# Fitting a minibinder to a bacterial DinB-like protein

The site on this bacterial DinB-like domain-containing protein posed a mixed chemical problem: exposed aliphatic and aromatic side chains lay among arginines, so a binder had to cover a greasy surface without stranding charges. All structures and binding effects described here were inferred by computation, not observed.

Target sequence: MLELKLRRHRKNREGVQDQLRTLIRRVHELVAGLDRSTFNRRPGEGEWSVAECLDHLNATARLYLPELTEAIESARREGLTGSRRDGRTLVGRLIAWSMEPPARFRMTTFAETEPDRDLEPEEVVDAFESLHEELIVRINESADLDRKRVKLRSVLDRRLKLSLDDWYAFLAAHARRHVWQAAKALERLEGQ

Starting 64-residue binder: MKEIKTVTLKDKEGNEFEAKFTRIEEDGDLNLQIEVDSSEEIDEDDLDEEDLEKLPDWLKYIAH

Each mutant was built on, and compared with, the best binder up to that point, called the reference.

## The binder's strands and adjoining loops

I34A+L52S changed binder Ile34, which lay against target Leu90 and Val91, and Leu52, which rested on target Trp97. Predicted binding was improved, and the mutant became the reference. Ala34 kept Leu90, Ser52 kept Trp97, and binder Glu44 and Leu47 made new contacts with that tryptophan. Smaller side chains may have let the neighboring loop settle, though neither mutation was tested alone.

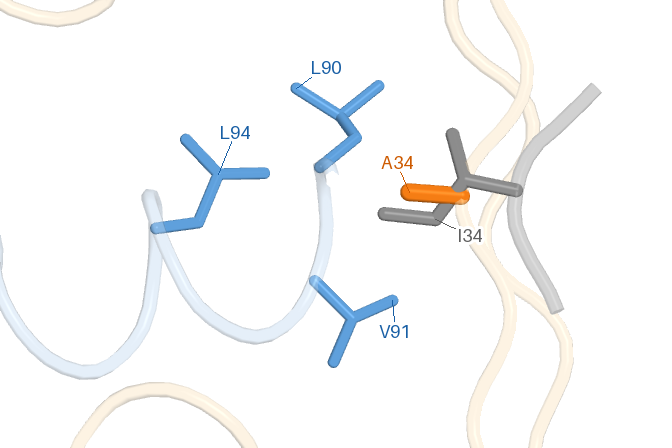
I34A beside target Leu90, Val91 and Leu94, with the old side chain gray, the new one orange and target residues blue. Dashes in these pictures mark polar contacts in a single prediction; the text counts only contacts that most of the models share.

E25R+Y61F replaced binder Glu25, salt-bridged to target Arg159, and Tyr61, which had no steady contact. The predicted effect was strongly negative. No reliable complex emerged, plausibly because an attractive charge pair had become a repulsive one.

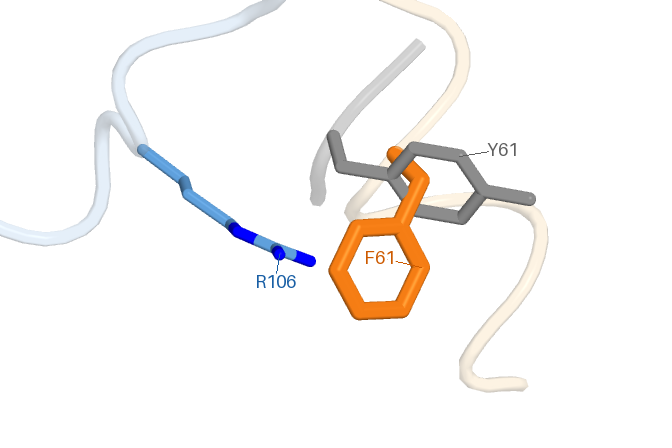
Y61F with target Arg106.

In E13I+G28F, binder Glu13 had no lasting partner and Gly28 only grazed target Arg159. This mutant was predicted to bind more weakly. Ile13 found no partner, Phe28 merely brushed target Arg153 and Arg159, and some packing on target Leu90 and Leu94 disappeared. The added hydrophobic bulk apparently buried little.

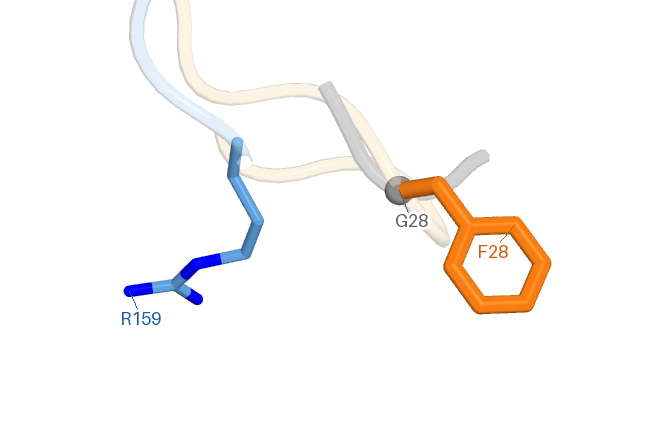
G28F near target Arg159.

## Around the target's Arg93 and Trp97

E41F+S52D altered binder Glu41, then without a stable contact, and Ser52, which sat on target Trp97. The pair was predicted to be severely damaging. The binder had no convincing placement; a carboxylate may have been costly to bury against the indole, where both leucine and serine had fitted.

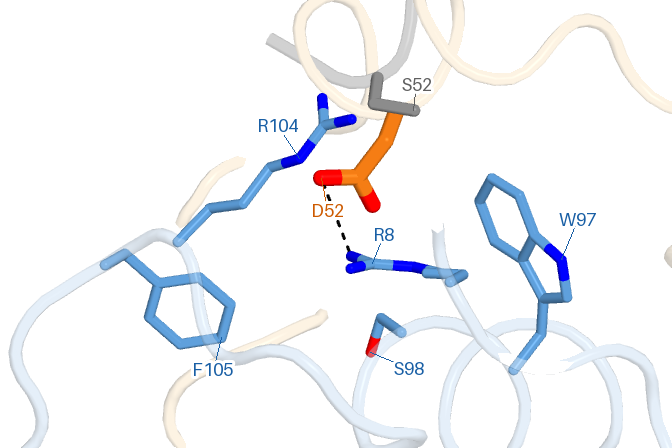
S52D with target Arg8, Trp97, Ser98, Arg104 and Phe105.

Next came E44D+E53R. Binder Glu44 formed a salt bridge with target Arg93 and both packed against and hydrogen-bonded to Trp97, while Glu53 skimmed target Arg104 and Phe105. Predicted binding was sharply reduced. The docking became uncertain, perhaps because aspartate lacked reach or because Arg53 brought positive charge near Arg104.

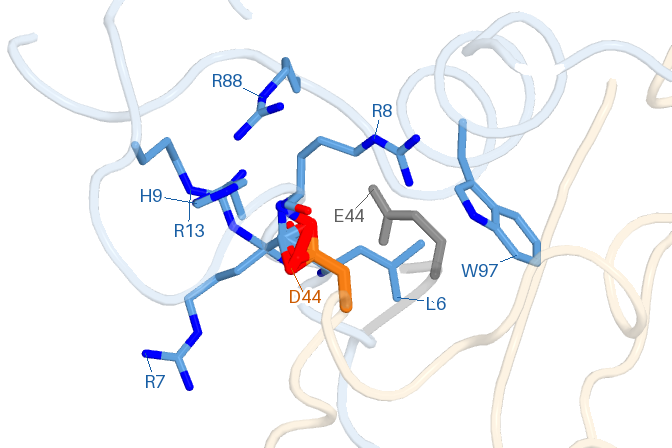
E44D with target residues including Arg13, Arg88 and Trp97.

## The target's hydrophobic helix

L30Y+L59E changed binder Leu30, which paired its backbone with target Arg159 and packed on Arg159 and Leu160, and Leu59, which covered target Leu94 and Ile95 and hydrogen-bonded to Ser98. The mutant was predicted to bind far more weakly. No trustworthy arrangement was found, and forcing glutamate onto an aliphatic patch was a likely contributor.

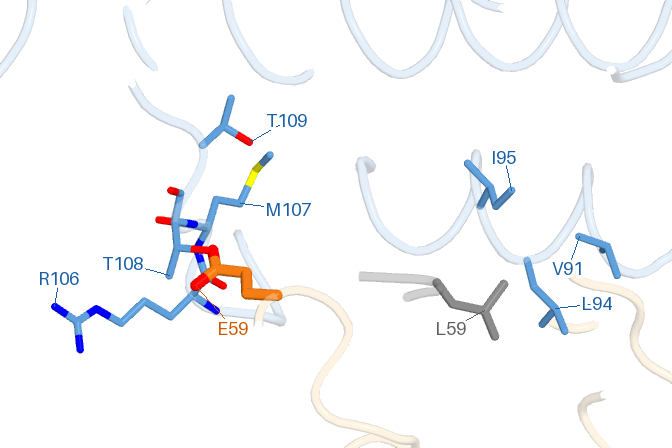
L59E laid onto the reference pose, with target residues including Val91, Leu94 and Ile95.

L32F+E44Q combined mutations at binder Leu32, against target Val91 and Leu160, and Glu44, the partner of Arg93 and Trp97. Here the predicted effect was heavily negative. With no dependable model of the complex, crowding by the ring and loss of the salt bridge both remained possible causes.

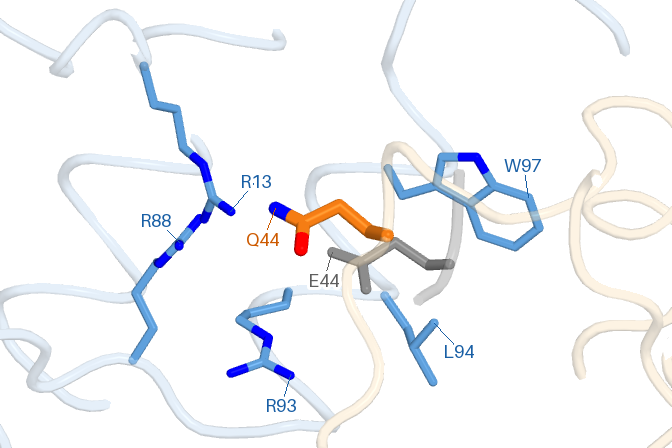
E44Q with target Arg13, Arg88, Arg93, Leu94 and Trp97.

F17Y+Q33N involved binder Phe17, which made no consistent contact, and Gln33, which grazed target Val91. It was predicted to be advantageous and became the reference. The new residues stayed equally peripheral, so their own contacts did not explain the gain. Elsewhere, binder Val36, Glu49 and Ser52 reached target Leu90, Arg104 and Ser98, respectively, while Leu32 let go of Val91 and Leu59 of Leu94.

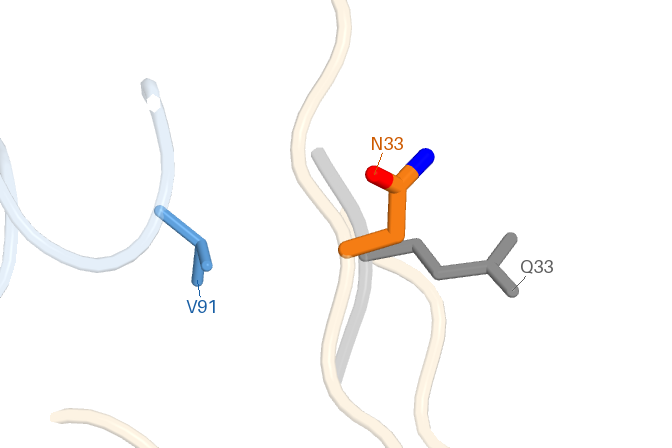
Q33N beside target Val91.

D57K+L59I changed binder Asp57, without a steady partner, and Leu59, now resting on target Ile95. The mutant was predicted to bind more tightly, and both mutations were carried forward. Ile59 kept Ile95 and Lys57 had no lasting contact; binder Tyr61 gained target Met107 as Ala63 lost Met99. Isoleucine preserved the hydrophobic character that glutamate had removed, but the gain could not be assigned to either mutation.

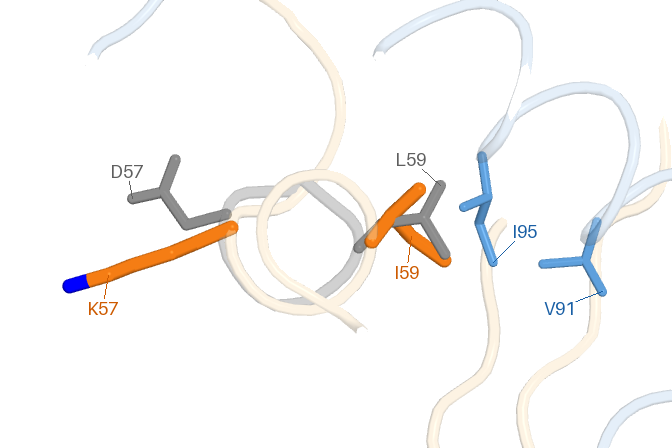
L59I and D57K with target Val91 and Ile95.

## The binder's loops and C terminus

E44P+H64Q replaced binder Glu44, now bridging target Arg88 and Arg93, and His64, which packed on target His56, Met107 and His178 and hydrogen-bonded to His178. Predicted binding was greatly reduced. Pro44 still touched Arg93 and Trp97 but formed no salt bridges, and Gln64 only brushed its surroundings. Losing either the charge pairing or the imidazole's fit could have been responsible.

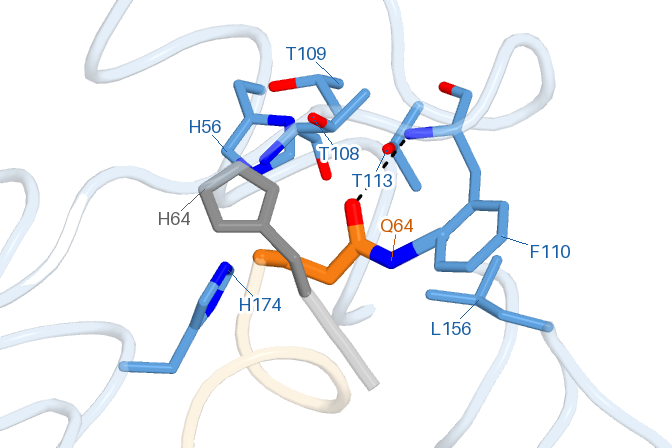
H64Q among target residues including His56, Phe110 and His174.

In V36L+P56A, binder Val36 lay on target Leu90, whereas Pro56 had no steady contact. The predicted effect was markedly negative. No credible pose remained; leucine may have been too long, or alanine may have loosened the link between the binder's helices.

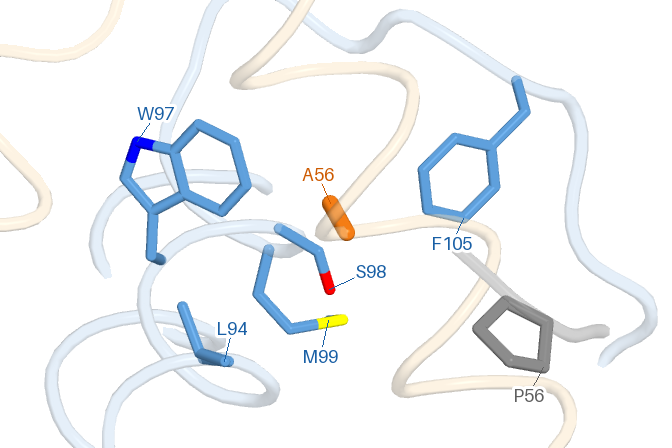
P56A laid onto the reference pose, with target Leu94, Trp97, Ser98, Met99 and Phe105.

E44P+P56A removed binder Glu44, with its arginine and tryptophan contacts, along with the noncontacting Pro56. This was predicted to be highly damaging. The complex was poorly defined, and since Pro44 had allowed a defined pose earlier, suspicion fell on Ala56.

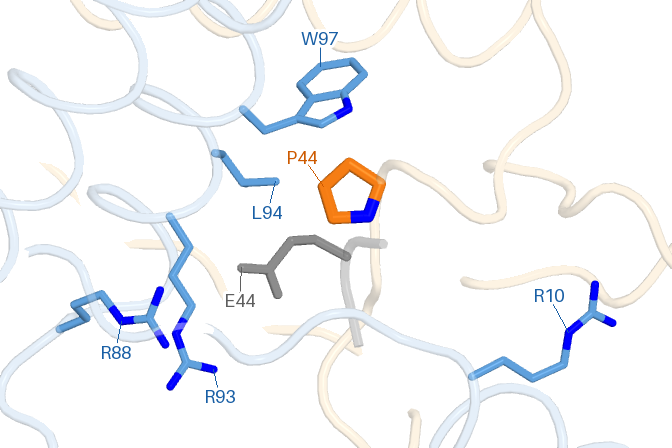
E44P with target Arg10, Arg88, Arg93, Leu94 and Trp97.

D37S+P56A changed two binder loop residues, neither in regular contact with the target. Much weaker binding was predicted. As with every mutant carrying Ala56, no secure placement emerged. That suggested the proline's rigid backbone helped position the helices, although P56A was never tested alone.

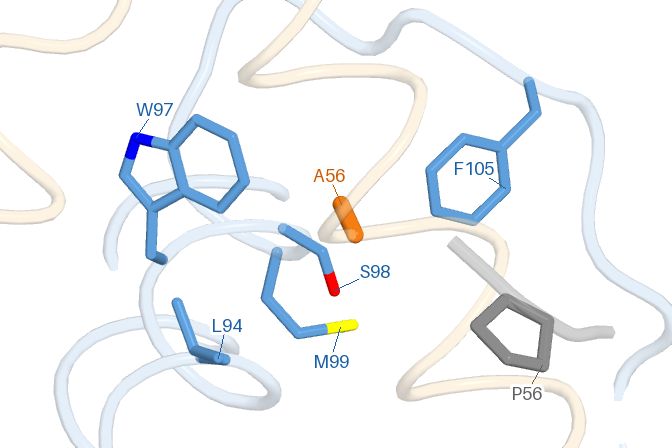
P56A superposed on the reference pose, near target Leu94, Trp97, Ser98, Met99 and Phe105.

## The strand edge at target Arg159

L30Y+E44Q changed binder Leu30, against target Arg159 and Leu160, and Glu44, paired with target Arg88 and Arg93. The mutant was predicted to bind much more weakly. Tyr30 kept the backbone pairing and added a hydrogen bond to target Asp157. Gln44 kept Trp97 and hydrogen-bonded to Arg93, but a neutral amide was probably a poor substitute for the salt bridges.

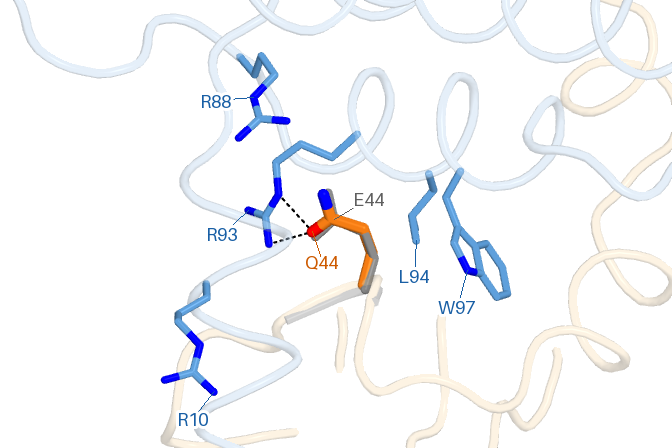
E44Q with target Arg10, Arg88, Arg93, Leu94 and Trp97.

E25Q+D51W altered binder Glu25, the salt-bridge partner of target Arg159, and Asp51, which skimmed target Trp97. A large negative effect was predicted. Gln25 offered Arg159 only a hydrogen bond, Trp51 found no steady partner, and binder Glu44 and Leu47 lost target Arg88 and Trp97, respectively. As with E25R, removing the acid was a plausible cause.

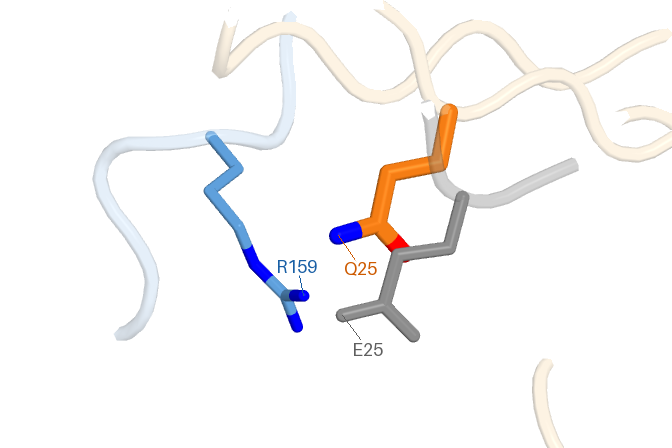
E25Q beside target Arg159.

L30Y+V36I enlarged binder Leu30, on target Arg159 and Leu160, and Val36, on target Leu90. Predicted binding was reduced. Ile36 kept Leu90, while Tyr30 hydrogen-bonded to Arg159 but no longer packed on Leu160. Tyrosine had kept that contact in L30Y+E44Q, so its loss was at best a partial explanation.

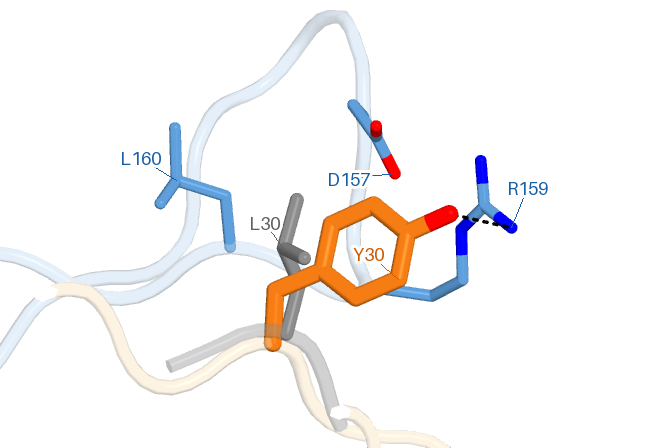
L30Y with target Asp157, Arg159 and Leu160.

## The whole interface

The best design carried F17Y+Q33N+I34A+L52S+D57K+L59I. It had a confidently modelled interface and was predicted to bind far more tightly than the starting binder.

Its sequence: MKEIKTVTLKDKEGNEYEAKFTRIEEDGDLNLNAEVDSSEEIDEDDLDEEDSEKLPKWIKYIAH

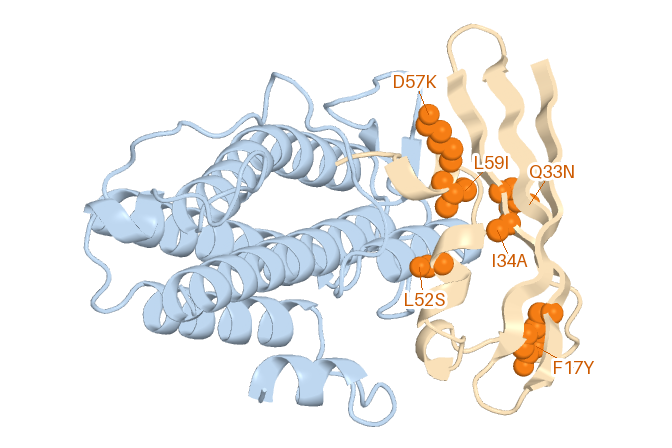
The final complex, with the target pale blue, the binder pale orange and side chains that differ from the start as orange spheres.

With mutations always made in pairs, preferences at single positions remained inferences. The predictions favored glutamates at binder positions 25 and 44, facing target Arg159 and the Arg88/Arg93 pair, together with backbone pairing between binder Leu30 and Arg159. They favored modest aliphatic side chains, binder Leu30, Leu32, Ala34, Val36 and Ile59, over the patch formed by target Leu90, Val91, Ile95 and Leu160. Small, neutral Ser52 suited target Trp97, His64 suited target His56 and His178, and Pro56 seemed to support the binder's shape.

The predictions argued against neutralizing, shortening or reversing those acids, placing carboxylates at binder positions 52 or 59, enlarging positions 30, 32 or 36, adding aromatic bulk at the rim, and replacing Pro56.